The surface this nanobody covers on its target, a Holliday junction resolvase, is a helical face of mixed hydrophobic and charged side chains, together with neighbouring strands and a loop.

Target sequence: MTKSRAKGARAELEFAGLCFDNLGIKVERNLEQSRAGGHDLIGLVGWAPEVKARADIPGRSELLSMWAQTLDQANRASAKPVLAVKVNRRGWTIYVDLADLNDSWQRCKSWAAIEPEDFFQLVREGM

Starting nanobody: QVQLVESGGGLVQAGGSLRLSCAASGSISDFQVMGWYRQAPGKQRELVAAIFSDDVLYYADSVKGRFTLSRDNAKNTVYLQMNSLKPEDTAVYYCNVYNGTSYWGQGTQVTVSS

Predicted complex (target, then binder):
Amino acid sequence: MTKSRAKGARAELEFAGLCFDNLGIKVERNLEQSRAGGHDLIGLVGWAPEVKARADIPGRSELLSMWAQTLDQANRASAKPVLAVKVNRRGWTIYVDLADLNDSWQRCKSWAAIEPEDFFQLVREGM
Amino acid sequence: QVQLVESGGGLVQAGGSLRLSCAASGSISDFQVMGWYRQAPGKQRELVAAIFSDDVLYYADSVKGRFTLSRDNAKNTVYLQMNSLKPEDTAVYYCNVYNGTSYWGQGTQVTVSS
């Protein structure tokens, strides 16, 4: 619990750094989260990021749980869902709803794994 | 655009069973994920069970083996069969569907007495 929380906080700070490096925007940890129950990061306008860190690639059940939590968080924030997963020594994978990649895909029921570079390009194009 | 009508909640003794239903007003073939959340007094809402568009199922560890989620596409309805109920399962249960937009039911109370 305490060790997991510290690992999560570091991953959130690292993701915020990626946002600054790629977008020039400051994304901050929401220190009031325990009271509100909302997402942990603020400042990525239009997106509700959920950030996770793992030692190994998460299995399907765990990934689906993360994605479901991401969808719930995005709804509470009235924003698009994005799940950022850092795996030790393998880097980041970004998961987004396929419907958010292209307006023509609004009826698609799938979600996509993309590289951070591609996610940040998607964000820049929506700015 | 999508309305959800929940039913099946109520009071039940520990060890008993309830079946929750969630009927959607529109086609559920458009939904990426459908499922149930619950919220006990003073606690955060938590995901209980979800079914994805390809019929992959998720269950929270606390309910695995006791709860079964299913759907009937012809009736645009999703079901949660809850067996071996415990007092810890007492909560308001909310149906949720997602297709790029989240839709929520009004909630149905489940109370499990010891």
């Amino acid at each position: 619990m305490t060790k997991s929380r510290a690992k999560g906080a570091r991953a959130e700070l690292e993701f915020a750094g990626l946002c600054f490096d790629n977008l020039g925007i400051k994304v901050e940890r929401n220190l009031e989260q325990s009271r509100a129950g909302g997402h942990d990061l603020i400042g990525l306008v239009g997106w509700a990021p959920e950030v996770k860190a793992r030692a190994d690639i998460p299995g399907r059940s765990e990934l689906l749980s993360m994605w479901a939590q991401t969808l719930d968080q995005a709804n509470r924030a009235s924003a698009k869902p994005v799940l950022a997963v850092k795996v030790n020594r393998r880097g980041w994978t970004i998961y987004v709803d396929l419907a958010d990649l292209n307006d023509s895909w609004q009826r698609c029921k799938s979600w996509a794994a993309i590289e951070p570079e591609d996610f940040f390009q998607l964000v820049r194009e929506g700015m | 655009q999508v309305q959800l009508v929940e039913s099946g909640g109520g009071l039940v003794q520990a060890g008993g069973s309830l079946r929750l239903s969630c009927a959607a007003s529109g086609s559920i073939s458009d939904f990426q994920v459908m499922g149930w959340y619950r919220q006990a007094p003073g606690k955060q809402r938590e995901l209980v069970a979800a079914i994805f568009s390809d019929d992959v199922l998720y269950y929270a560890d606390s309910v695995k083996g006791r709860f079964t989620l299913s759907r009937d596409n012809a009736k645009n309805t999703v079901y949660l069969q809850m067996n071996s109920l415990k007092p810890e399962d007492t909560a308001v249960y909310y149906c949720n569907v997602y297709n790029g937009t989240s839709y929520w039911g009004q909630g149905t109370q489940v109370t499990v007495s010891s």

Numbering runs sequentially along each chain, without an antibody scheme. All structures and binding effects here are computed rather than measured, and may be mistaken.

At the start, the binder's Q32 hydrogen-bonds to target W67 and D97, and its Y98 meets target L71 and D97. Its CDR2 loop covers target L64, while framework R45 forms a salt bridge with target D72.

Problem: Up, down or flat: how does predicted binding respond to F to Y at position 31 with V to T at position 56?

Solution: Up. In CDR1, either ring at 31 only grazes target K109. In CDR2, the more polar threonine keeps valine's contact with target L64 but loses that with R60, while the framework gains contacts with target D72 and R76. Neither mutation can be credited alone, and both carry forward.

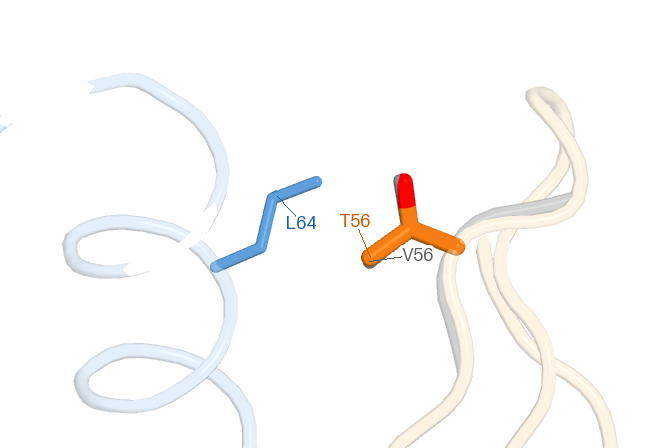
V to T at position 56 beside target L64, with the old side chain (gray) overlaid on the new (orange) and the target in blue. Each close-up shows one of several predicted models, with close polar atoms joined by dashes; the text counts only contacts that most of the models share.

Problem: With D to W at position 30, is the binder predicted to become less sticky?

Solution: Yes, less sticky. This CDR1 aspartate only brushes target K109, whereas tryptophan lies against both R107 and K109. A negative charge may suit that positive patch better than added bulk, and the aspartate stays.

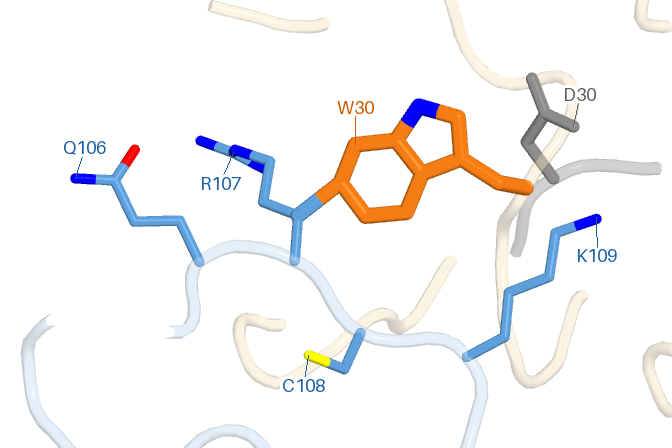
D to W at position 30, with target Q106 through K109.

Problem: In what direction, if any, would D to Y at position 30 plus G to Q at position 100 move predicted binding?

Solution: Steeply downward. The original aspartate skims target K109, and the CDR3 glycine skims target D97, A99 and C108. The mutant cannot be placed reliably, so contacts cannot show which larger side chain is responsible.

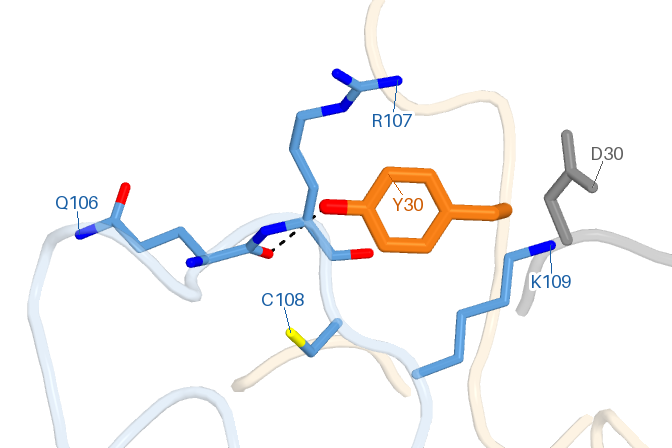
D to Y at position 30, with target Q106 through K109.

Problem: Does modelled binding go up, go down or stay flat with Q to V at position 32 and D to N at position 54?

Solution: Far down. Binder Q32 hydrogen-bonds to target W67, D97 and the K109 backbone, and D54 in CDR2 forms a salt bridge with target R60. Valine's side chain cannot hydrogen-bond and asparagine has no charge, so either loss could matter. No dependable pose emerges to check this.

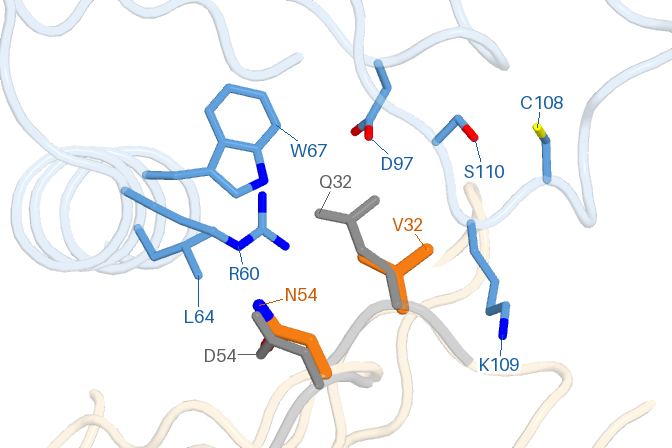
Q to V at position 32 and D to N at position 54 on the earlier pose, with target R60, W67, D97 and K109.

Problem: Should we expect a less sticky binder from F to Y at position 52?

Solution: Yes, much less sticky. This CDR2 phenylalanine rests on target L64, W67 and A68. Tyrosine's extra hydroxyl may not fit at the ring's tip, though the mutant's placement is too uncertain to tell.

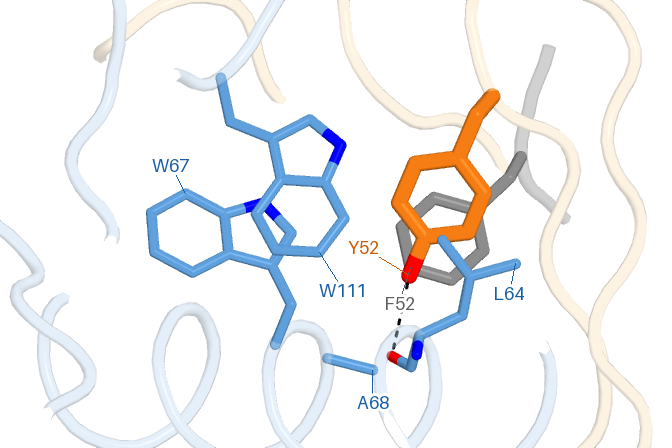
F to Y at position 52, with target L64, W67, A68 and W111.

Problem: Which way, if at all, would Y to F at position 31 with D to N at position 54 shift computed binding?

Solution: Downward. Binder residue 31 still hardly reaches target K109, but residue 54 loses its salt bridge with target R60. The pose shifts, and binder Q32 loses its bond to the target's K109 backbone. The missing charge is a plausible cause, although it is not tested alone.

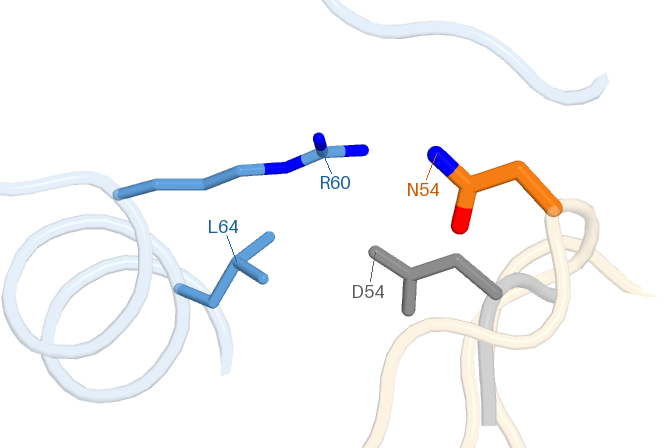
D to N at position 54, with target R60 and L64.

Problem: Up, down or flat: what is the binding prediction for N to T at position 99?

Solution: Sharply down. The CDR3 asparagine leans on target R107, while threonine only grazes target Q106 and C108. Framework contacts with target R76 and D72 also go, suggesting that the branched side chain disturbs how the binder sits.

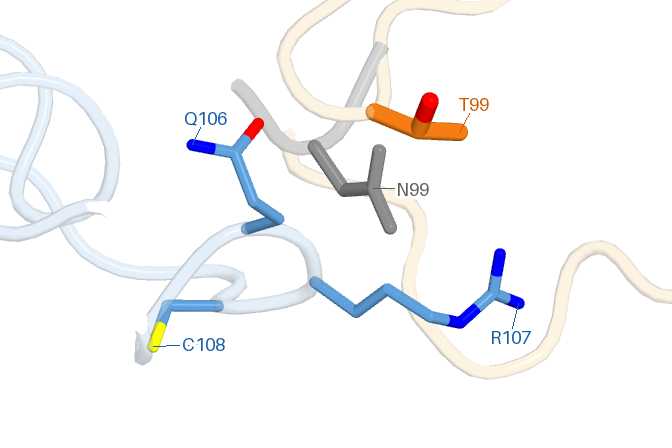
N to T at position 99, with target Q106, R107 and C108.

Problem: Does G to Y at position 100 make the modelled binder less sticky?

Solution: Yes, less sticky. Where glycine makes little contact, tyrosine presses against target A99 and Q106 and hydrogen-bonds to the latter. However, binder Q44 leaves target R76, and binder L47 loses its backbone bond to target D72. The local gain may cost a better fit elsewhere.

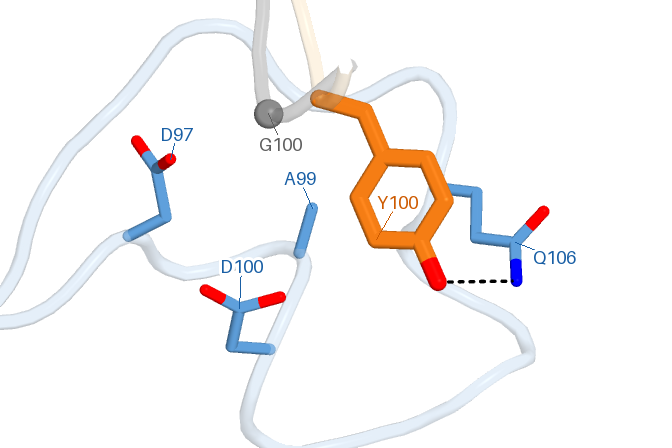
G to Y at position 100, with target D97, A99, D100 and Q106.

Problem: In what direction, if any, does F to D at position 52 take predicted binding?

Solution: Upward. Aspartate keeps the contact with target L64 but gives up W67 and A68. The pose shifts: some framework contacts go, binder Q32 gains target W111 and a bond to the S110 backbone, and binder V33 meets target L64. This reseating may explain the gain, perhaps helped by the positive target R60 nearby. The mutation joins the best design so far.

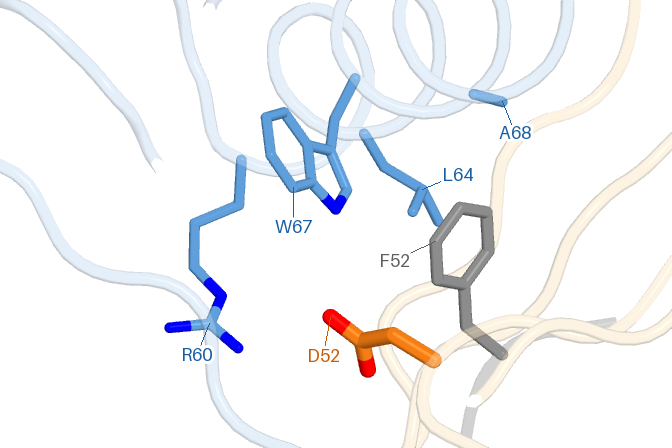
F to D at position 52, with target R60, L64, W67 and A68.

Problem: Is computed binding up, down or flat after Y to Q at position 58?

Solution: Down by a wide margin. The CDR2 tyrosine lies across target L64 and S65. Flexible, polar glutamine may replace that ring poorly, but there is no trustworthy pose to confirm it.

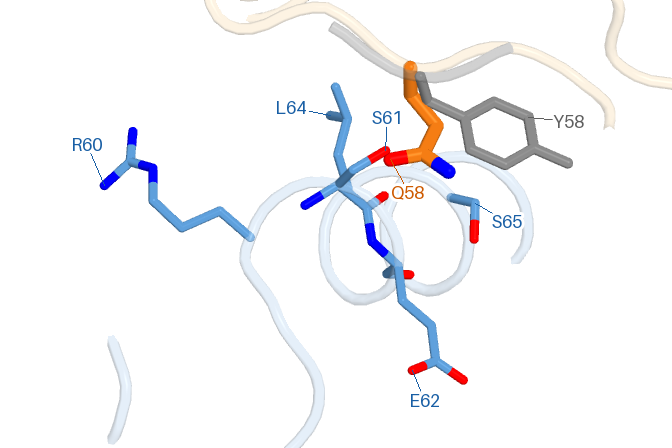
Y to Q at position 58 on the earlier pose, with target S61, L64 and S65.

Problem: With Q to K at position 32, is the binder expected to lose stickiness?

Solution: No, it is about equally sticky. Lysine replaces glutamine's hydrogen bonds to target W67, D97, K109 and S110 with a salt bridge to D97 and a bond to the C108 backbone. The trade appears even, and glutamine stays.

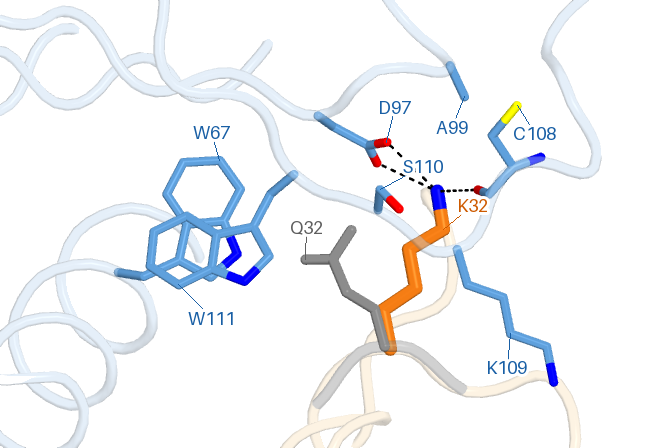
Q to K at position 32, with target W67, D97 and C108 through W111.

Problem: Where, if anywhere, would V to I at position 33 with Y to I at position 58 move modelled binding?

Solution: It stays roughly put. In CDR1, residue 33 keeps target L64 but loses L71, while residue 58 adds target S61 to L64 and S65. Binder D52 gains a salt bridge with target R60, but binder Q32 loses its bond to target S110. Gains and losses may cancel, and neither mutation is kept.

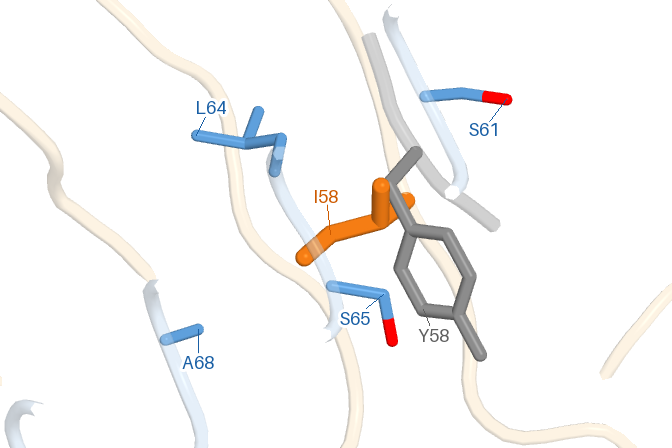
Y to I at position 58, with target S61, L64, S65 and A68.

Problem: Up, down or flat: how does S to I at position 53 affect predicted binding?

Solution: Far down. The CDR2 serine scarcely meets target K109, whereas isoleucine settles on target A113, I114 and E115 in a shifted pose. Binder Q32 loses its bonds to target W67 and K109 and its contact with W111, so the new packing seems to pull it out of place.

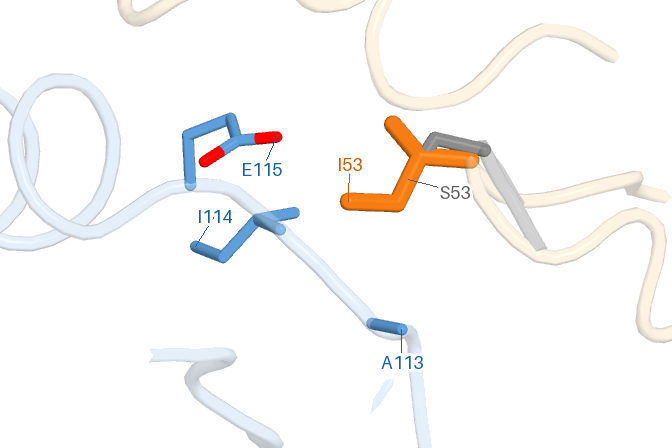
S to I at position 53, with the old binder overlaid on the new pose beside target A113, I114 and E115.

Problem: Is Y to G at position 58 predicted to leave the binder less sticky?

Solution: No, it becomes stickier. Glycine gives up the ring's packing and only skims target S61, L64 and S65. Yet framework Y37, Q44 and R45 gain contacts with target D72, R76 and N75, respectively. Removing the side chain may let the framework settle against the helix. The glycine carries forward.

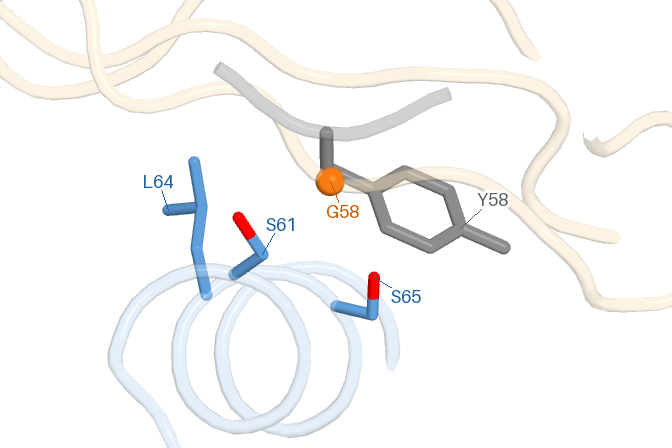
Y to G at position 58, with target S61, L64 and S65.

Problem: Which way, if any, does D to N at position 52 move expected binding?

Solution: Downward. In the best design so far, the aspartate touches target L64 and forms a salt bridge with R60. Asparagine instead bonds to the target's W111 backbone as the pose shifts. Since the two side chains are similar in size, charge is the likely difference.

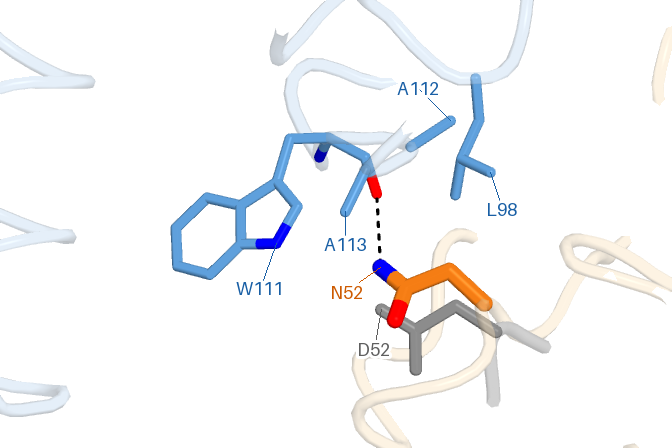
D to N at position 52, with the old binder overlaid on the new pose beside target L98 and W111 through A113.

Problem: Does predicted binding rise, fall or hold with Y to H at position 31 and G to L at position 58?

Solution: It falls a long way. Binder Y31 has no consistent target contact, and G58 just brushes the target helix. Leucine might crowd that helix, but tyrosine and isoleucine are accommodated there, and histidine could also be responsible. Without a reliable pose, the cause stays open.

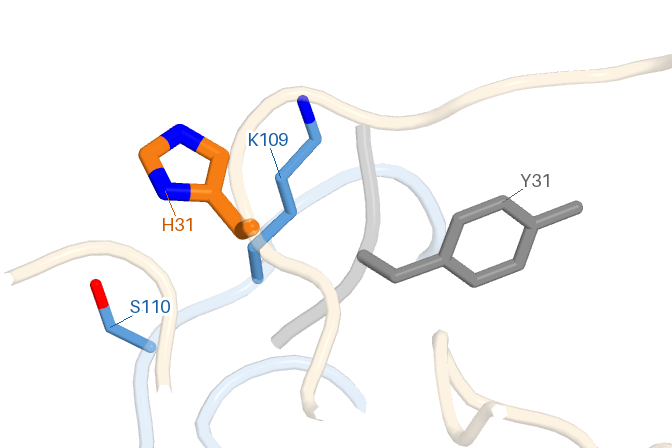
Y to H at position 31 on the earlier pose, with target K109 and S110.

Problem: Would Y to H at position 59 reduce the binder's computed stickiness?

Solution: No, it is about as sticky. This CDR2 position hydrogen-bonds to target S65 through its backbone with either residue, which probably explains the indifference. Tyrosine stays.

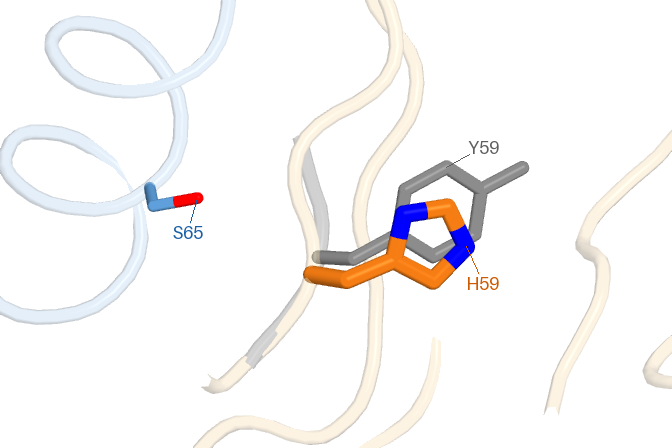
Y to H at position 59, with target S65.

The best design overall combines F to Y at position 31, F to D at position 52, V to T at position 56 and Y to G at position 58. It is predicted to bind far better than the start, with a confidently modelled interface.

Final nanobody: QVQLVESGGGLVQAGGSLRLSCAASGSISDYQVMGWYRQAPGKQRELVAAIDSDDTLGYADSVKGRFTLSRDNAKNTVYLQMNSLKPEDTAVYYCNVYNGTSYWGQGTQVTVSS

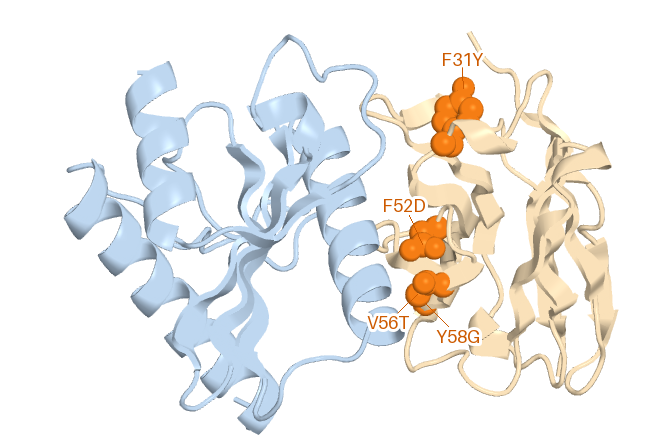
The final complex, with the target pale blue, the binder pale orange and the side chains that differ from the start as orange spheres.

The predictions favor a long polar side chain at binder position 32 facing target D97, with glutamine and lysine about equal. They favor negative charge near target R60, at binder position 52 and, less certainly, 54. Binder V33, A50 and T56 cover target L64, and binder Y98 holds target L71 and D97. Framework Y37, Q44, R45, L47 and W104 line the target helix from S65 to R76, although no mutant tests them.

They also favor glycine at binder position 58, and keeping the binder's D30, S53, N99 and G100. The substitutions to avoid are tyrosine or asparagine at 52, glutamine at 58, threonine at 99 and bulky residues at 30, 53 or 100, where extra local contact comes with weaker predicted binding.